# Reshaping a nanobody against a VapC toxin

How do you grip a surface where greasy side chains sit beside charged ones and exposed backbone? Covering a hydrophobic patch releases water, but covering a polar group is costly unless it receives a new partner. That was the problem posed by this site on a VapC family toxin, from a type II toxin-antitoxin system of Sphingomonas. Everything you will learn here about structures and binding was computed, not measured.

The target: MILLDTNVVVWAGLDDPRLGGSARRLIDHAAGGQGLGMASITPWEMAMLVSKNRLTLGRPVVDWVRAFLARPGVEFVPLTPEIGMDAGSLPSTIHGDPSDRIIIATSRALGCPVLTGDGLILRYAQAGLLSAIDARR

The starting nanobody: QVQLVESGGGLVQAEGSLRLSCLVSGDIPSSYSLGWYRQAPGKQREFVARIQVGVPTAYADSVRGRFTISKDNSKKTLYLQMGSLQPEDTAVYYCRLRGTEEYWGQGTQVTVSS

Computed backbone of the complex, before any changes:
Amino acid sequence: MILLDTNVVVWAGLDDPRLGGSARRLIDHAAGGQGLGMASITPWEMAMLVSKNRLTLGRPVVDWVRAFLARPGVEFVPLTPEIGMDAGSLPSTIHGDPSDRIIIATSRALGCPVLTGDGLILRYAQAGLLSAIDARR
Amino acid sequence: QVQLVESGGGLVQAEGSLRLSCLVSGDIPSSYSLGWYRQAPGKQREFVARIQVGVPTAYADSVRGRFTISKDNSKKTLYLQMGSLQPEDTAVYYCRLRGTEEYWGQGTQVTVSS
């Protein structure tokens, strides 16, 4: 499985050029096989960004997210108490953004990489805190 | 311990129907996803269908409109109703449970003859 961070969900769903060619091939391959994960925080994050006019989807966020979840190979990963406690207990060197902490903790619980364009998450992965793949490449 | 046991496979003629069952034993969170996968000889295992509480049901494009996934919580059983079967649907069909852990059944053979 490959866990998609929120920006990658948006880029993949909108066919956004910020999603790199290697990342597109990884997504297509995983969709047919090991699976693509959406963390439970991602729908909340997308809805919040739409409500603040920081994300435009061209249709209601509910319908957009439901369409993405209906795609073959996409799985919704639930927020468990164990994931929540791991996210809250991550080292203080990891920034305090609850969404990123939950995505990191979800990746750790699944034992799978996060596909992300977030430089901070990629740096945490270089430090061995999780496994991550650069979505811009 | 969680265990998945598939049944209902067999030999069927093209355009026929089958219903696969997967008995799920053990306590599982209702939020976990259940799905069907299949593997034809010499091919990789491929996604067929997924059901999860609060999430839209998903189907592979090759089975959309012909197959229906459902579950009965009281019987702890996942179903795959397969209609308009074709020879290319011939495969071993696997039940899968996914949350933070992943569980697979042993599979059931479906053979569609022309």

Numbering runs sequentially along each chain, with no antibody scheme, and every swap is in the binder.

At the start, the binder's CDR2 lay along a target helix and strand. Its R50 hydrogen-bonded to the backbone of target L69 and V74, its Q52 to that of F76, and its V55, P56 and A58 supplied packing. Framework F47 rested on target P72, while CDR3's R96 paired with target E75.

## R50K, P56W and R96I

With R50K, P56W and R96I present, the predicted hold on the target loosened sharply. The binder no longer settled into a reliable position. Lysine offers fewer hydrogen-bond donors than R50, tryptophan is much bulkier than P56, which lay against target R66 and L69, and isoleucine cannot replace R96's salt bridge. Any of these could have mattered, and the start remained the running best.

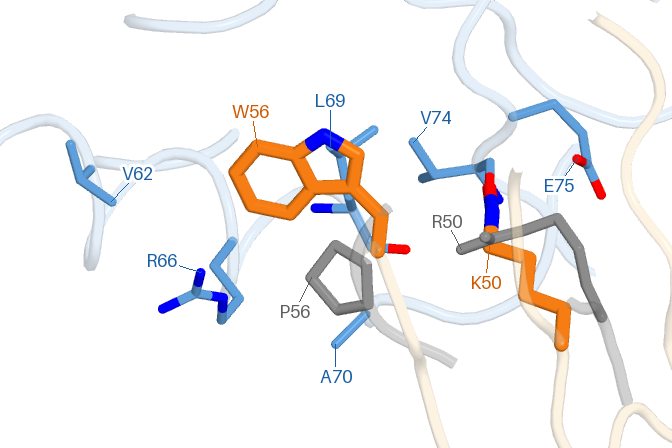
R50K and P56W near target R66, L69, V74 and E75, with old side chains gray, new ones orange and target residues blue. Here and below, any dashes link polar atoms that lie close in one sampled model; only those that persist from model to model count as bonds in the text.

## R50I and R96N

In the R50I, R96N variant, predicted recognition was far poorer. No trustworthy complex emerged, even with P56 left alone. Isoleucine's side chain cannot donate hydrogen bonds to the target backbone, and asparagine is short and neutral, so target E75 presumably lost its charged partner.

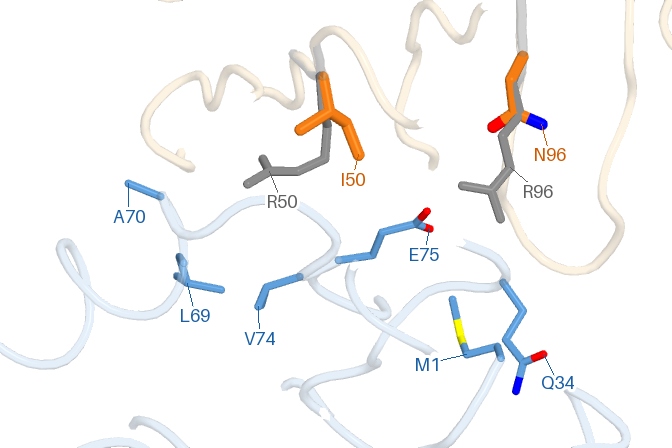
R50I and R96N, laid onto the earlier pose, near target L69, V74 and E75.

## S31T, V55I and P56V

When S31T, V55I and P56V were applied, modelled binding weakened greatly. Its geometry became uncertain too. In CDR1, S31 had touched target P78, while V55 fitted against target L69 and F76. These look like mild swaps, but extra methyl groups may crowd a close fit, and removing proline frees the loop's backbone.

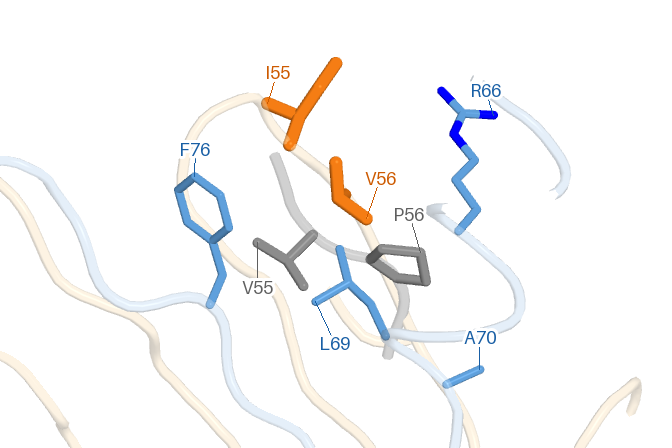
P56V and V55I beside target R66, L69, A70 and F76.

## S31L and R98K

With S31L and R98K in place, the predicted hold slackened severely. The complex could not be modelled with confidence. Leucine needed more room than serine beside target P78, and lysine kept the charge of CDR3's R98, which had leaned on target M1, but not its shape. The two effects could not be separated.

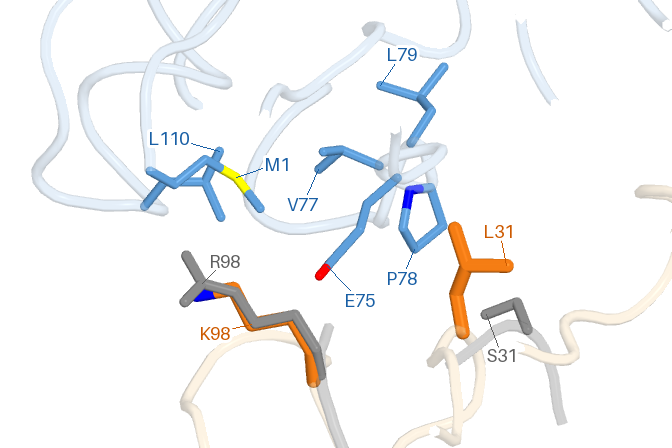
R98K and S31L, laid onto the earlier pose, near target M1, E75 and P78.

## Y32F and V53Y

In the Y32F, V53Y variant, predicted recognition was better. Yet neither position, one in CDR1 and one in CDR2, touched the target steadily before or after. Losing a hydroxyl and gaining a ring may have altered how the loops sat, but the contacts offered no explanation. Both swaps entered the running best.

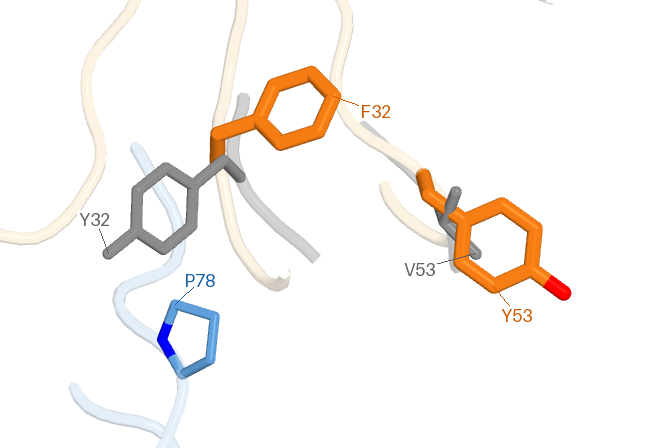
Y32F and V53Y, with target P78.

## V55M and R98A

When V55M and R98A were applied, computed binding fell steeply. No dependable arrangement remained. In the running best, R98 not only lay against target M1 but also formed a salt bridge with E75, and alanine could reach neither. Methionine, meanwhile, put a long, flexible chain where compact valine had met target L69 and F76.

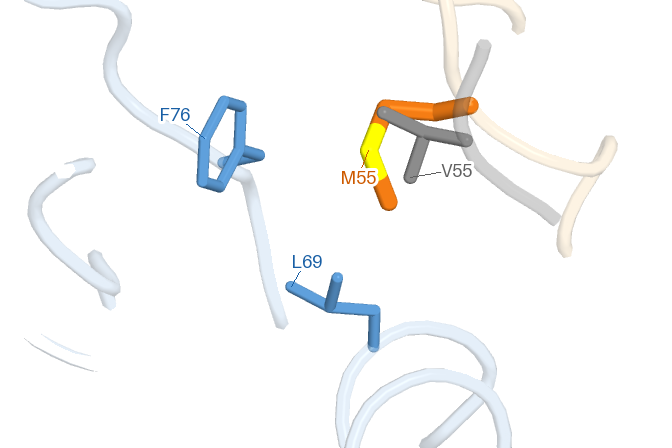
V55M beside target L69 and F76.

## I28T, Y59H and T100Y

With I28T, Y59H and T100Y present, the predicted hold tightened. Look at position 100 in CDR3. Threonine had only grazed target A109 and L110, whereas tyrosine packed against both, reached I83 and T80, and hydrogen-bonded to T80. A ring with a polar tip suits such a hydrophobic patch with a polar rim.

Binder F32 now also settled on target V77, P78 and L110, although binder P56 slipped off L69. The new T28 stayed clear of the target, and H59 merely brushed its A70 and P72. The tyrosine was the likeliest contributor, though it was not tested alone, and all three swaps were carried forward.

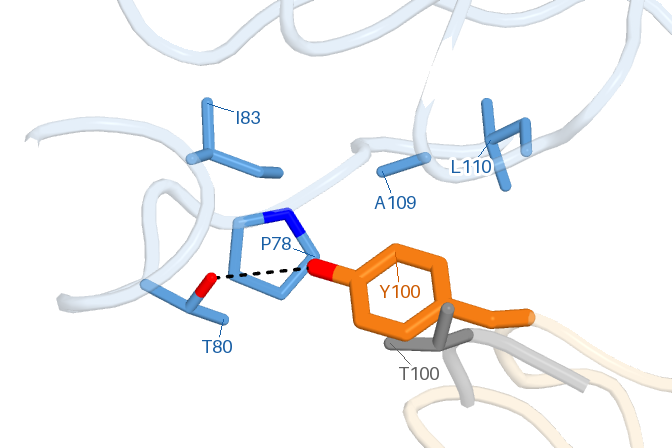
T100Y among target P78, T80, I83, A109 and L110.

## S33T, R50V and R96L

In the S33T, R50V, R96L variant, predicted recognition was much poorer. The binder's placement became unreliable. Notice that all three original residues had met target E75: CDR1's S33 by a hydrogen bond, R50 by packing and R96 by a salt bridge. Threonine kept a hydroxyl, but valine and leucine offered nothing polar to that carboxylate or the nearby backbone.

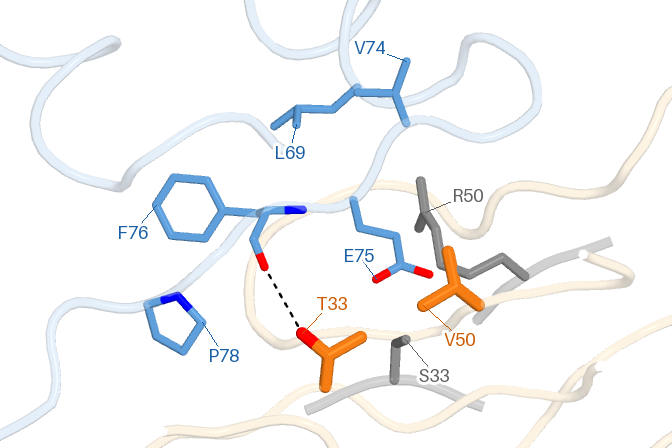
R50V and S33T near target L69, V74, E75 and F76.

## H59Y and G99Y

When H59Y and G99Y were applied, modelled binding weakened drastically. No convincing complex was found. Earlier designs had tolerated tyrosine at CDR2 position 59, so suspicion fell mainly on G99Y in CDR3. That glycine had only skimmed target L110, but a large ring there could have crowded the interface or changed the loop's bend.

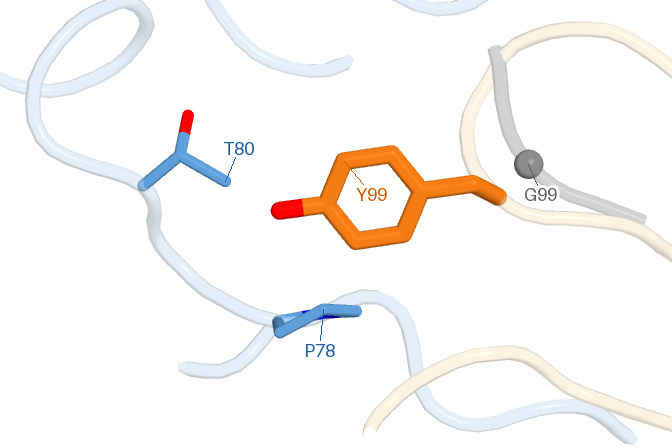
G99Y near target P78 and T80.

## F32Y and Y100G

With F32Y and Y100G in place, the predicted hold loosened greatly. Here we could see what went missing: neither Y32 nor G100 kept steady contact, so their grip on the patch around target V77, I83 and L110 was gone. Binder R98 also lost a hydrogen bond it had been making to the backbone of target Q34. Glycine has no side chain to pack, and the added hydroxyl at 32 may have suited the greasy surface poorly.

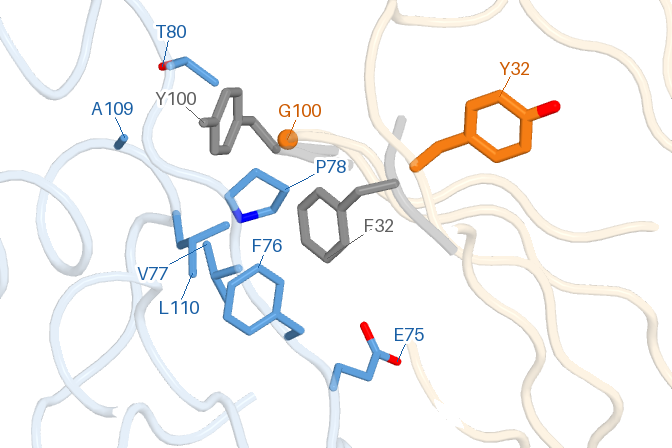
Y100G and F32Y near target V77, P78, T80, A109 and L110.

## R50G, G54S and P56E

In the R50G, G54S, P56E variant, predicted recognition was far worse. This reworked CDR2 gave no credible docking. Glycine removed R50's reach to the target backbone, and serine replaced a glycine that had grazed target R66. Glutamate at 56 might in principle have paired with R66, but any such benefit did not rescue the combination.

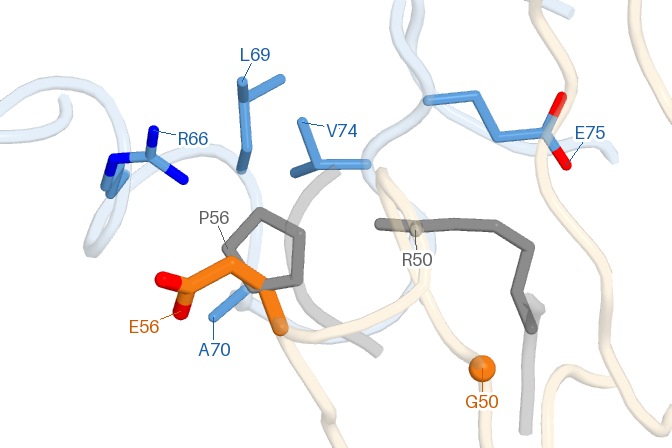
P56E and R50G near target R66, L69, V74 and E75.

## R50K and R98Y

When R50K and R98Y were applied, computed binding dropped sharply. The binder again lacked a well-defined position. Tyrosine could not reproduce R98's salt bridge to target E75. Lysine kept the charge at 50, but probably could not span the backbone of target L69 and V74 as arginine's broad guanidinium group had.

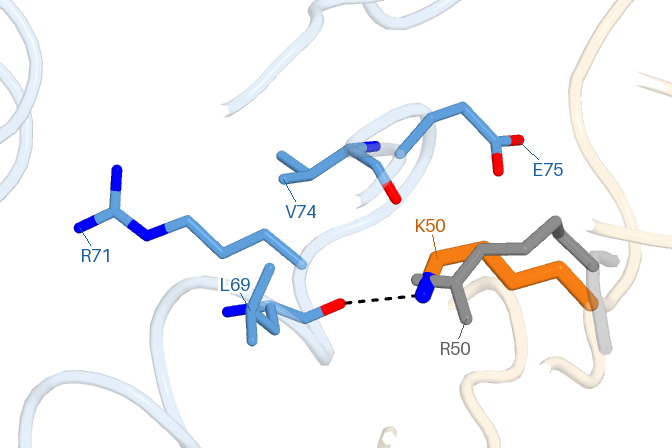
R50K beside target L69, R71, V74 and E75.

## S30N and T57L

With S30N and T57L present, the predicted hold grew firmer. In CDR1, S30 had made no steady contact, and asparagine just reached target T80 and E82, plausible polar neighbours for an amide. In CDR2, leucine brushed target A70 as threonine had. Such light touches hardly explained the gain, but both swaps joined the running best.

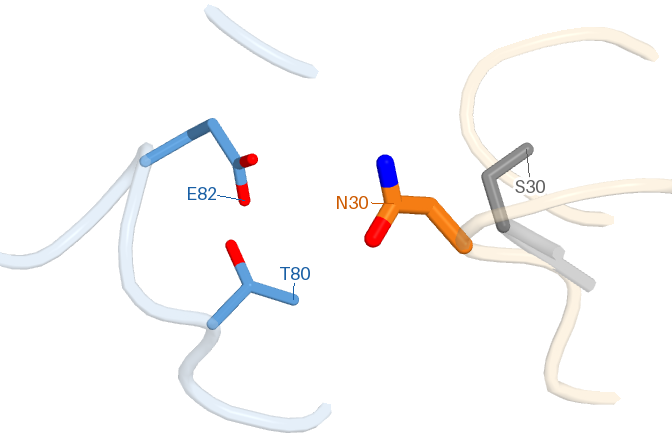
S30N near target T80 and E82.

## F32P and P56K

In the F32P, P56K variant, predicted recognition was much weaker. The model could not place the binder securely. Proline took away the aromatic ring covering target V77, P78 and L110 and constrained CDR1's backbone. Lysine at 56 brought a positive charge toward target R66, where proline had simply packed.

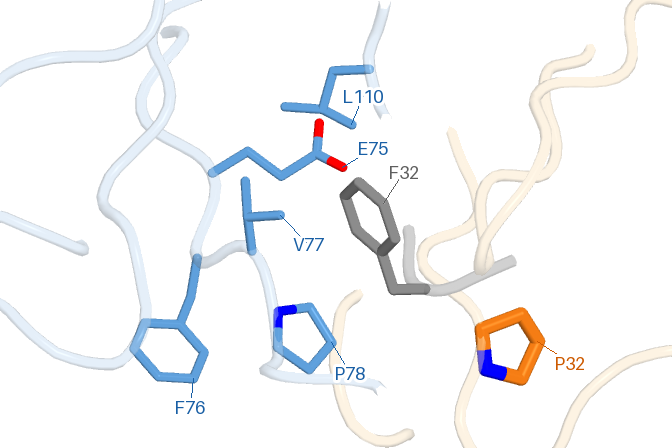
F32P beside target V77, P78 and L110.

## F32L and R98F

When F32L and R98F were applied, modelled binding declined steeply. The complex was left unresolved. Leucine preserved hydrophobicity at 32 but not the flat ring. Phenylalanine at 98 might still have covered target M1, yet its side chain could neither hydrogen-bond to the Q34 backbone nor balance the charge of E75.

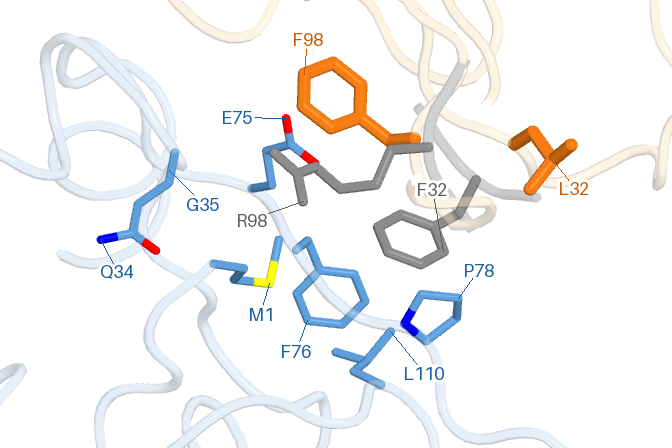
R98F and F32L, laid onto the earlier pose, near target M1, Q34, E75, P78 and L110.

## F32I, V55L and R96A

With F32I, V55L and R96A in place, the predicted hold loosened severely. No reliable binding mode survived. Two swaps reshaped hydrophobic contacts, at 32 against target V77, P78 and L110, and at 55 against L69 and F76. The third removed R96's salt bridge to target E75, so we could not blame shape alone.

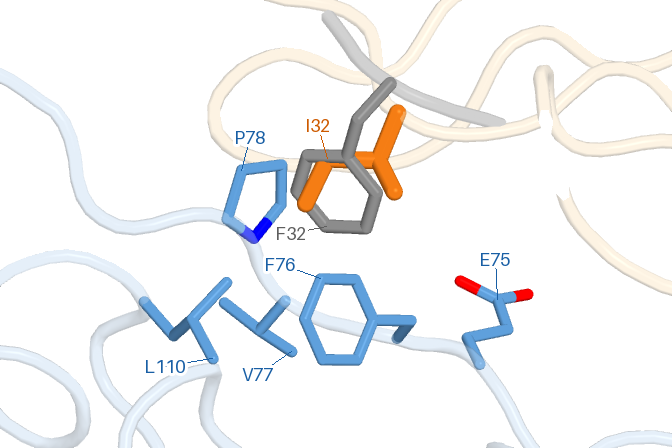
F32I near target F76, V77, P78 and L110.

## F32Y and Y100T

In the F32Y, Y100T variant, predicted recognition was far poorer. The binder's position became doubtful. Both swaps restored starting residues, giving up F32's packing and the tyrosine that had hydrogen-bonded to target T80 and rested on I83 and A109. The other accumulated swaps evidently could not compensate, which suggested that one or both rings mattered.

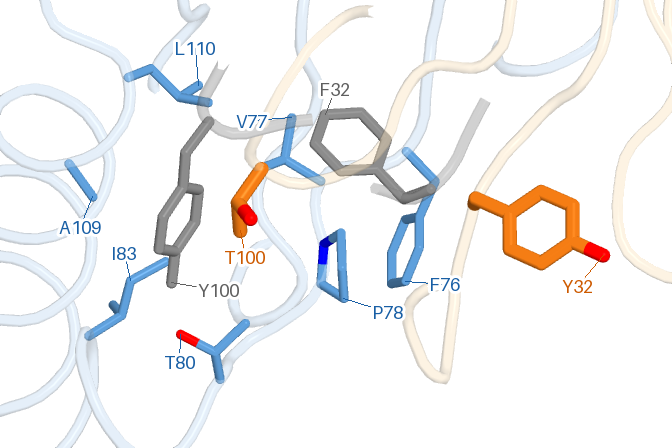
Y100T and F32Y near target V77, P78, T80, I83 and A109.

## The resulting design

The best design overall carried I28T, S30N, Y32F, V53Y, T57L, Y59H and T100Y. Its predicted binding was far better than the start's, and its interface was modelled with confidence.

Its sequence: QVQLVESGGGLVQAEGSLRLSCLVSGDTPNSFSLGWYRQAPGKQREFVARIQYGVPLAHADSVRGRFTISKDNSKKTLYLQMGSLQPEDTAVYYCRLRGYEEYWGQGTQVTVSS

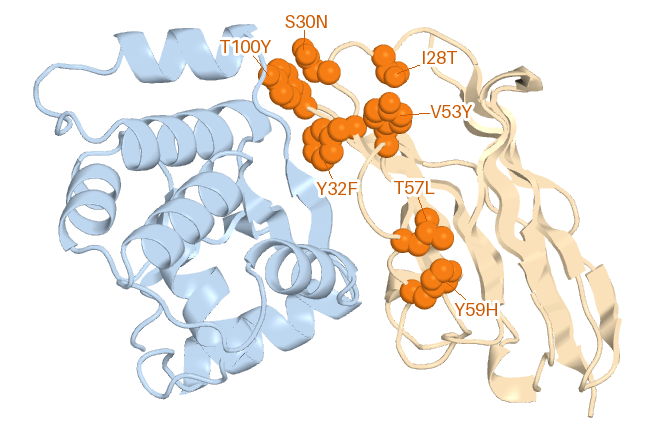
The whole final complex, with the target pale blue, the binder pale orange and side chains that differ from the start as orange spheres.

## What this target wants

Since swaps always came in groups, the evidence for any single position was indirect. With that caution, the predictions favored a polar centre flanked by hydrophobic packing.

At the centre, they favored binder R96, R98 and the small hydroxyl of S33 around target E75. They also favored side chains that hydrogen-bond to target backbone: R50 to L69 and V74, Q52 to F76, and R98 to Q34.

On one flank, they favored phenylalanine at binder position 32, over target V77, P78 and L110, and tyrosine at 100, reaching T80, I83 and A109. On the other, they favored compact V55, P56 and A58 against target F76 and the helix bearing R66, L69 and A70. Framework F47 completed that side, covering target P72 and G73 and making a backbone hydrogen bond with G32.

The predictions disfavored every combination that replaced R50, R96 or R98, even with lysine at 50 or 98, as well as those that enlarged S31, V55 or G99, removed P56, or gave up F32 or Y100. The designs they favored all changed residues that had been touching the target lightly or not at all, and kept the established anchors.